User: The target is a UPF0033 domain-containing protein from Gammaproteobacteria: MSRTVVDTRFLLCPTPVLRLQERVNELVPGALIEVICTDPGCLYDIPAWCKLQGHQILDIRTQEHTHIILLEVGPQ
The starting design is an antibody Fv: VH: QVQLVESGPEMRKPGESLKISCKTSGYSFDDYYLAWVRQLPGKGLQWMGIIYPGYSEARYHPSVQGHVTMSTDSSLTTAYLQWSSLKASDTGIYYCARSSFSLFSKKPDVSWGQGTLVTVSS VL: DIQLTQSPDSLAVSLGERATINCKSSQSLLFEPVNINILAWYQHKSGQPPKLLFFWASNRASGVSDRFSGSGSGTDFTLTIDNLQAEDVALYYCQHLWDEPYNFGQGTKLEIK

Co-folded model of the target and the binder:
């Protein structure tokens, strides 16, 4: 299954979540999304948003000042 | 603990160059955006733009795009705001700010410099 | 670009009375999926940096008196100061954080009548 990349580098919170929501609206449950962000607020906001929307965080890693969050789109 | 200390007041004539600074401490400089906000005489606060240190990625309000340059020096944990040619209308107070707003957090972390007065007159 | 219009531009209010400051956005600031308004309020006193009063319209920042309250949603927001004190004399600004440029309102000057 190919991964969708949502590049939100250099965007200030809450914009990364707004962009992620827009992309998720175009995807089906089970789709994998790799979110790339630099604002550390994303490390709190994206997992919290996933919990509220029913998406699952699969992995979070940091390369220097870039954060990469892998998630799976949940049902509905 | 987070501190932003700006350079002192400046007096200049129109057409002159100027570079002001914002020395930071108490946080990981390269991990957070730094904003510049100004207050011009008789006008309110104006967001001028943001810069992400370490990548030299700056974004400007359209009203100052092409007129000012934002930069950083990560080894000095310092941000800069620079004009190559000042105008009298640049007279005002310039603040640097480090903000960490989170959509779901109840504790935003907002720290401001003390402001740099820039006076541009003949 | 999103524009914020405050009203009034200035007001004078007697000590102990209520001050009301309005902020209107040119487009909705409500992020509907999580029901959060992307708006902040600041107090700015001469000789000091701006002070955050409210974030997301109604969440009080640390160290802000409970005499202050923030309300509203979508395009219309209100900052209310009850039991006005002399120390409340300042300029007040709303700011959105929806998308660049992150404009402030034009400001409202509050004075003691």
């Amino acid at each position: 299954m190919s991964r969708t990349v949502v590049d939100t580098r250099f965007l200030l919170c809450p914009t990364p979540v707004l962009r992620l929501q827009e992309r998720v609206n175009e995807l089906v449950p089970g789709a994998l999304i790799e979110v790339i962000c630099t604002d550390p607020g994303c490390l709190y906001d994206i997992p919290a948003w996933c919990k509220l929307q029913g998406h699952q965080i699969l992995d979070i890693r940091t390369q220097e000042h870039t954060h990469i969050i892998l998630l799976e789109v949940g049902p509905q | 603990q987070v501190q932003l200390v700006e350079s002192g007041p400046e007096m200049r004539k129109p057409g002159e160059s100027l570079k002001i600074s914002c020395k930071t401490s108490g946080y990981s400089f390269d991990d957070y955006y730094l904003a510049w906000v100004r207050q011009l005489p008789g006008k309110g606060l104006q967001w001028m733009g943001i810069i992400y240190p370490g990548y030299s990625e700056a974004r400007y309000h359209p009203s100052v795009q092409g007129h000012v340059t934002m930069s950083t020096d990560s080894s000095l944990t310092t941000a800069y705001l620079q004009w190559s040619s000042l105008k009298a209308s640049d007279t005002g107070i310039y603040y640097c700010a480090r903000s960490s707003f989170s959509l779901f957090s109840k504790k935003p972390d907002v720290s401001w410099g003390q402001g740099t007065l820039v006076t541009v007159s003949s | 670009d999103i524009q914020l219009t405050q009203s009034p531009d200035s007001l004078a209010v007697s000590l102990g009375e209520r001050a009301t400051i309005n902020c209107k956005s040119s487009q909705s600031l409500l992020f509907e999926p999580v029901n959060i308004n992307i708006l902040a309020w600041y107090q700015h006193k001469s000789g000091q940096p701006p002070k955050l009063l409210f974030f997301w319209a109604s969440n009080r920042a640390s160290g802000v008196s409970d005499r202050f309250s923030g309300s509203g949603s979508g395009t219309d927001f209100t900052l209310t100061i009850d039991n006005l004190q002399a120390e409340d004399v300042a300029l007040y600004y709303c700011q959105h954080l929806w998308d660049e440029p992150y404009n402030f309102g034009q400001g409202t000057k509050l004075e003691i009548k």
How does it sit?

Reply: The structures and outcomes here are all predictions, with no measured affinities behind them. Numbering is sequential along each chain; binder residues carry HC (heavy chain) or LC (light chain), and the rest are the target's.

HC Y33, HC Y52 and HC Y55 gather around F10 in a target loop. In CDR-H3, HC L103 and HC F104 hydrogen-bond to D45 through their backbones, while HC F104 lies against helical Y44, A48, W49 and L52. LC F31 covers V17, L18 and Q21.

User: What does the first trial, HC Y55E with LC L97I, do?

Reply: Predicted binding is about the same, so neither substitution is kept. In CDR-H2, the glutamate still touches F10 but lacks the tyrosine's hydrogen bond to T66, suggesting that bond is dispensable. LC I97 stays peripheral, like the leucine.

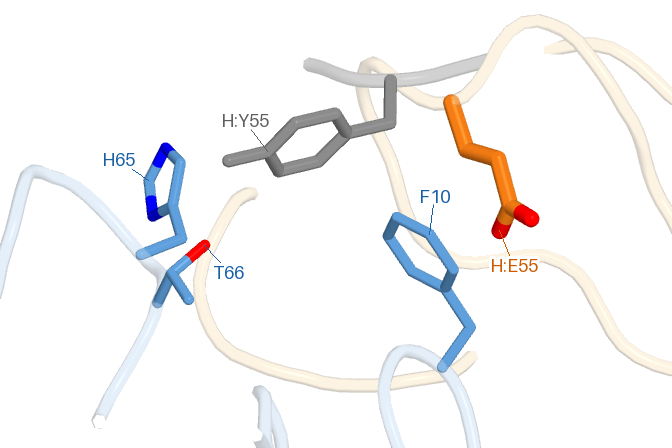
HC Y55E near F10, H65 and T66, with the old side chain gray, the new one orange and target residues blue. Throughout, dashed lines are the polar contacts of just the one model drawn; the text counts only contacts that most of the models share.

User: What about HC Y33F, HC Y52F and HC Y55S?

Reply: The combination is computed to be favorable and becomes the working design. HC F33, in CDR-H1, gives up hydrogen bonds to T38 and the backbone of F10 and L11 but keeps its packing. HC F52 adds H65 to its contacts, and HC S55 touches F10 without bonding to T66. This largely nonpolar patch may prefer packing to hydroxyl groups, though no single substitution can be credited.

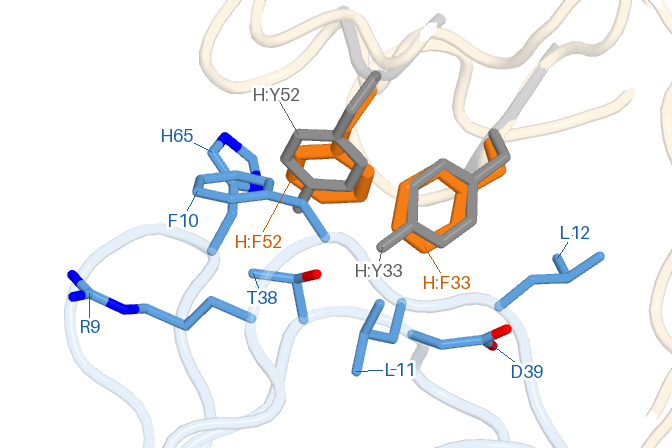
HC Y33F and HC Y52F with F10, L11, L12, T38, D39 and H65.

User: And HC D31P, HC Y32F and LC I38G?

Reply: The modelled interaction gets weaker. In CDR-H1, proline cannot make the aspartate's hydrogen bond to H65, while HC F32 still rests on P40. Glycine in CDR-L1 gives up the isoleucine's contact with P14. Either lost contact could contribute.

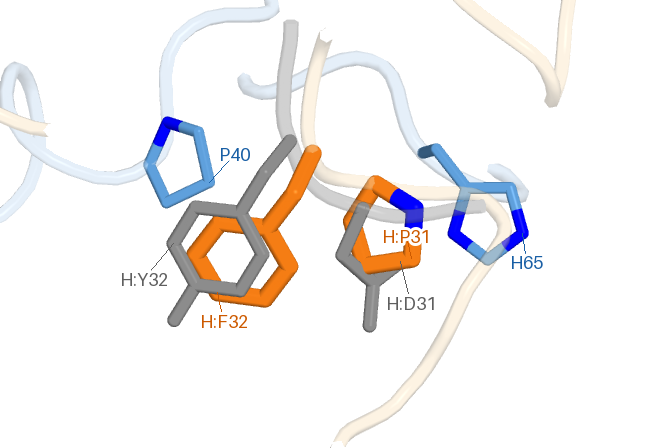
HC D31P and HC Y32F beside P40 and H65.

User: How do HC F101R and HC S105R fare in CDR-H3?

Reply: They give a predicted loss. HC R105 reaches Y44, which serine only grazed, and HC R101 is marginal to the interface, as the phenylalanine was. LC D99 slips off T15, but the contacts offer no clear explanation.

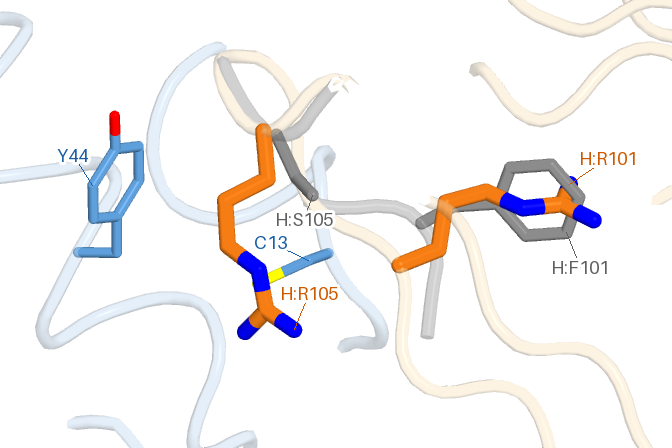
HC F101R and HC S105R near C13 and Y44.

User: What of HC S99D, HC F104L and HC S105D?

Reply: Predicted binding is much weaker. HC L104 keeps the backbone bond to D45 but no longer packs against it. HC D105 meets Y44, and HC D99, like the serine, only brushes L12. Leucine may fill this helical surface less well than a ring, or the added negative charge may suit the surroundings of D45 poorly.

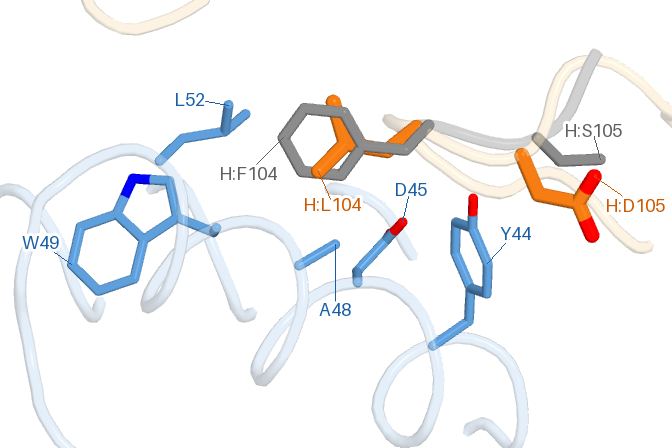
HC F104L and HC S105D with Y44, D45, A48, W49 and L52.

User: What does LC F31Y do alone?

Reply: It brings a large predicted loss. This CDR-L1 ring stays on V17, L18 and Q21, trading packing on W49 for hydrogen bonds to Q21 and W49. LC P33 loses a backbone bond to Q53, and LC D99 leaves T15. In this setting, the hydroxyl may unsettle more than its new bonds repay.

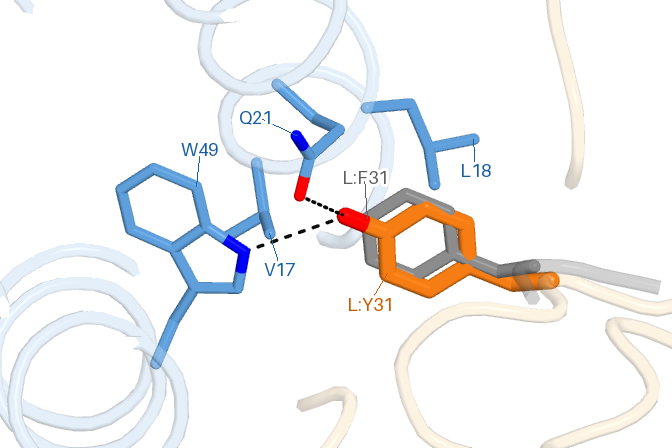
LC F31Y among V17, L18, Q21 and W49.

User: And LC F31Y together with HC S105R?

Reply: The pair is computed to be unfavorable. The arginine gains Y44, and the tyrosine again bonds to W49 instead of packing on it. In CDR-L3, LC D99 loses both T15 and its salt bridge to R19, and LC Y102 stops bonding to T15, which may account for the decline.

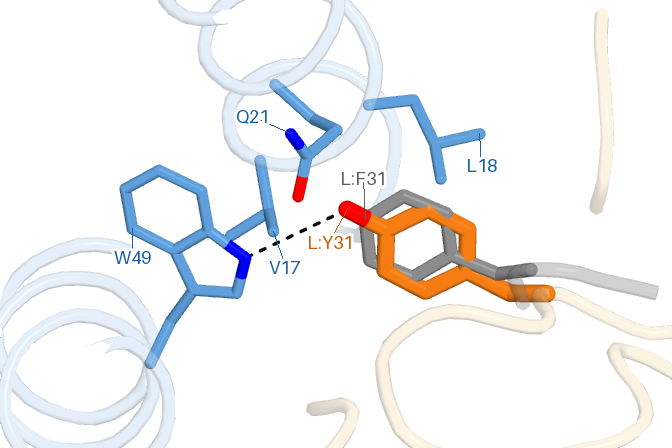
LC F31Y with V17, L18, Q21 and W49.

User: What happens with LC I38M?

Reply: The modelled interaction gets much weaker. Methionine touches P14 just as isoleucine does, and although LC D99 comes off T15, the contacts hardly explain so large a change. The stiffer, branched isoleucine may support the local shape better.

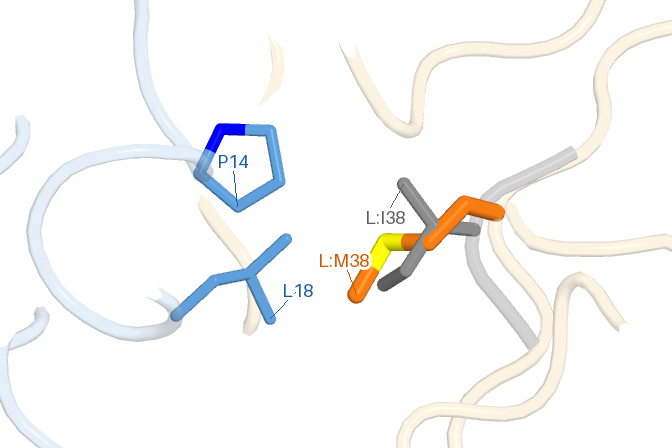
LC I38M near P14 and L18.

User: How about HC G54T in CDR-H2?

Reply: Predicted binding is essentially unchanged. Threonine rests on H65, which glycine scarcely reached, and HC R59 picks up L11. The extra contact apparently adds little, and the substitution is not kept.

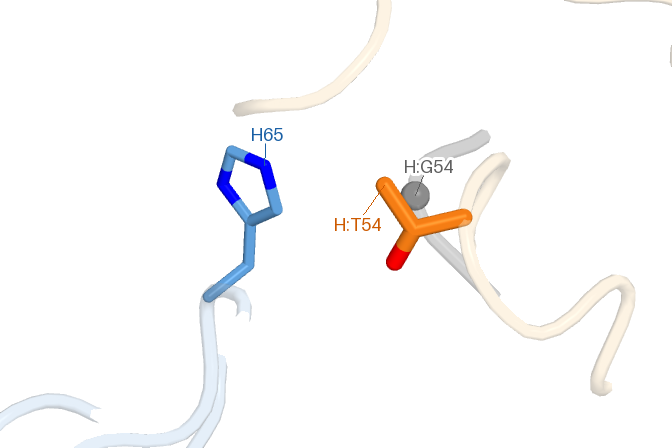
HC G54T beside H65.

User: What does HC F33L do?

Reply: It is expected to enhance affinity and joins the working design. Leucine keeps F10, L12 and D39 but lets go of L11, which LC E100 now touches. HC I50 reaches L12 and HC D30 reaches H65, while HC S55 eases off F10. A smaller nonpolar side chain may let its neighbors settle closer.

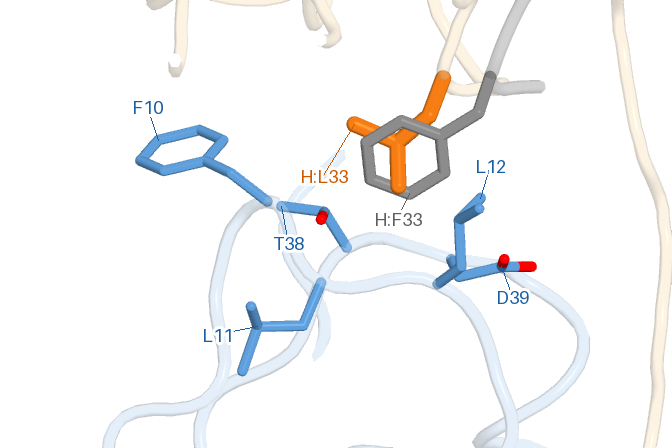
HC F33L with F10, L11, L12, T38 and D39.

User: And HC S105R with LC E100D?

Reply: This is a predicted gain, and both are carried forward. Arginine again lies against Y44, while the shorter aspartate in CDR-L3 withdraws from L11. HC R59 now touches L11 and bonds to the F10 backbone, and framework HC W47 replaces HC I50 on L12. Drawing a charge back from a leucine may help. HC S105R also appears in unfavorable combinations, so its own contribution is uncertain.

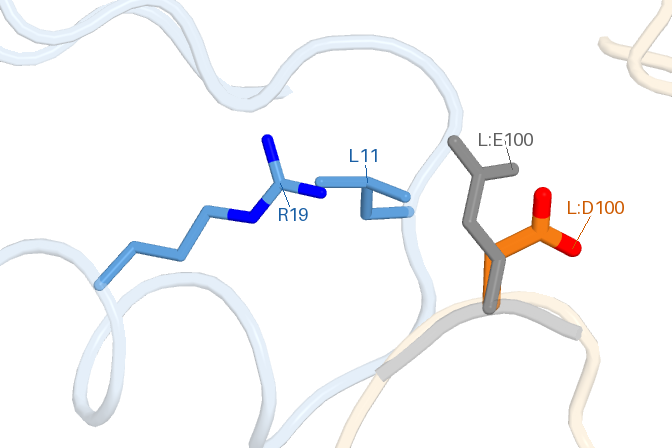
LC E100D near L11 and R19.

User: What about HC D31M and HC G54S?

Reply: The modelled interaction holds about level, so the working design stands. Methionine swaps the aspartate's hydrogen bond to H65 for packing. Serine adds contact with H65 and a bond to the E64 backbone, while HC R59 loses its bond to F10. These exchanges may cancel.

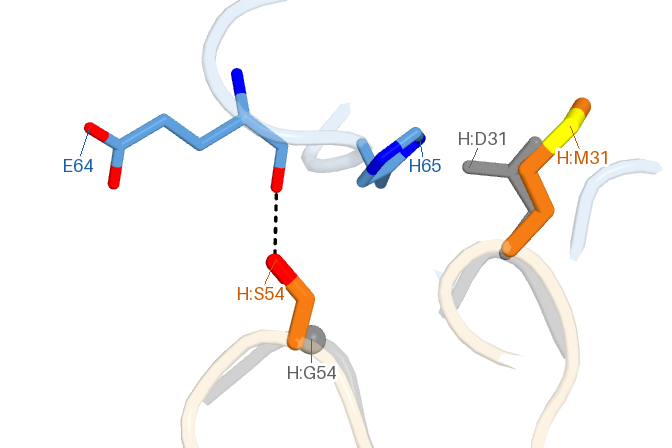
HC D31M and HC G54S beside E64 and H65.

User: And HC S55M?

Reply: No real change in affinity is predicted, and serine stays. Methionine packs against F10, which serine now only skims, but further coverage of that ring seems unnecessary.

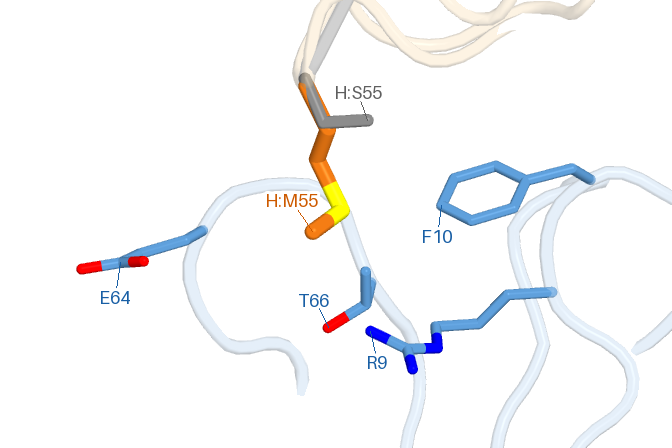
HC S55M near R9, F10, E64 and T66.

User: How do HC D31E, HC F52A and LC F31G fare?

Reply: Together they are expected to reduce affinity. Glutamate loses the bond to H65, alanine keeps F10 but gives up T38 and H65, and glycine all but vacates V17, L18, Q21 and W49. Removing the rings plausibly costs packing, though the effects cannot be separated.

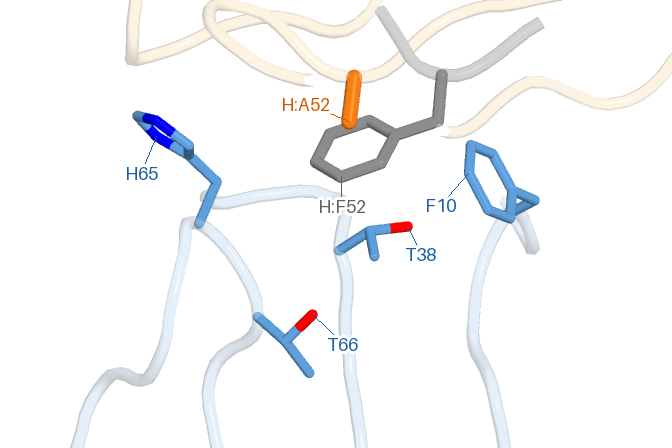
HC F52A with F10, T38, H65 and T66.

User: What of HC E57D with LC P33M?

Reply: They are computed to be roughly neutral and are not kept. The shorter acid in CDR-H2 still touches F10, and methionine in CDR-L1 takes over proline's contact with Q21. Both positions appear to allow some variation.

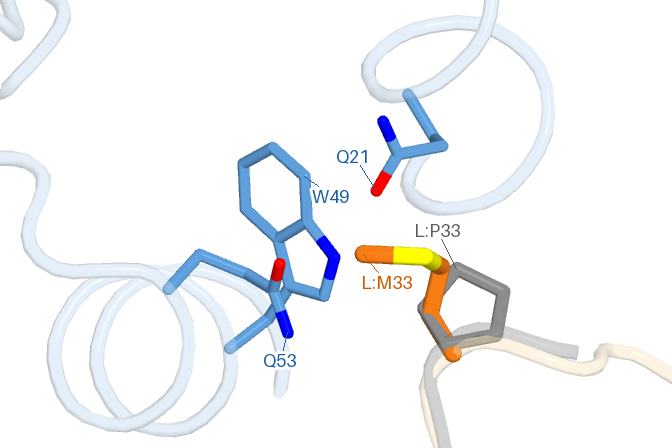
LC P33M near Q21, W49 and Q53.

User: And HC S99T, HC F101Y and LC Y102F?

Reply: Predicted binding is far weaker. Both CDR-H3 positions remain marginal to the interface. LC F102 keeps its ring on L12 but, lacking a hydroxyl, loses the hydrogen bonds to T15 and the L12 backbone. That is the most visible candidate cause, though it is not isolated.

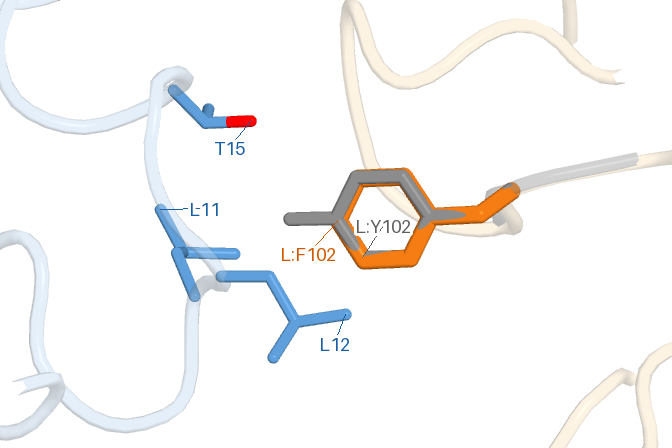
LC Y102F with L11, L12 and T15.

User: What about HC F52Y, HC S100V and LC F31Y?

Reply: The modelled interaction changes little, and none is kept. HC Y52 adds a bond to the H65 backbone, while HC V100 loses serine's faint contact with D39 and G41. This time LC Y31 keeps its packing on W49 while bonding to it and Q21. The tyrosine's cost may depend on its surroundings, or be offset here.

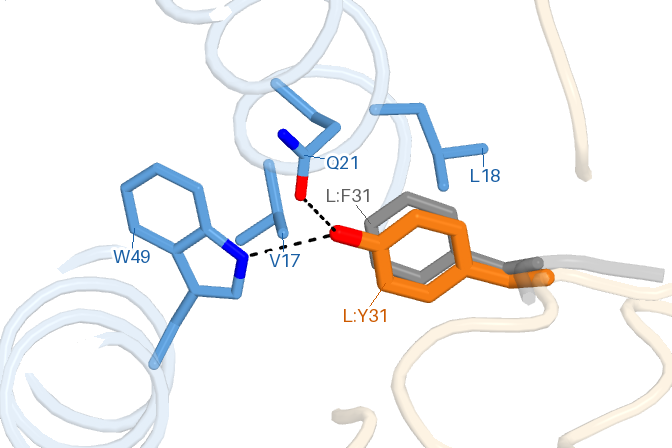
LC F31Y against V17, L18, Q21 and W49.

User: Which design is best overall?

Reply: The one carrying HC Y33L, HC Y52F, HC Y55S, HC S105R and LC E100D. Its predicted binding is much stronger than the starting design's, and its interface is modelled with confidence.

Its sequence is: VH: QVQLVESGPEMRKPGESLKISCKTSGYSFDDYLLAWVRQLPGKGLQWMGIIFPGSSEARYHPSVQGHVTMSTDSSLTTAYLQWSSLKASDTGIYYCARSSFSLFRKKPDVSWGQGTLVTVSS VL: DIQLTQSPDSLAVSLGERATINCKSSQSLLFEPVNINILAWYQHKSGQPPKLLFFWASNRASGVSDRFSGSGSGTDFTLTIDNLQAEDVALYYCQHLWDDPYNFGQGTKLEIK

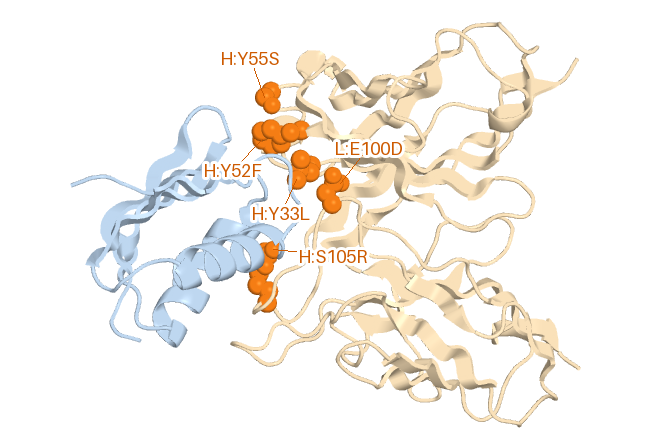
The whole final complex, with the target pale blue, the binder pale orange and side chains that differ from the start as orange spheres.

User: What does this target want from a binder?

Reply: The predictions favor nonpolar packing around F10, L11 and L12, with leucine at HC 33 and an aromatic ring at HC 52. On the helices, they favor keeping HC L103 and HC F104, with HC S102 and the loop's backbone bonding to D45. Phenylalanine at LC 31 suits V17, L18 and W49, and isoleucine at LC 38 suits P14.

The polar contacts that look worth preserving are those of LC Y102 with L12 and T15, and LC D99 with R19. HC R105 with LC D100 is favored as a pair, while HC 54, HC 55, HC 57 and LC 33 appear tolerant.

The predictions argue against methionine at LC 38 and against tyrosine alone at LC 31. Less certainly, since these changes come in groups, they discourage stripping away interface rings, adding acids to CDR-H3 or removing the hydroxyl of LC Y102.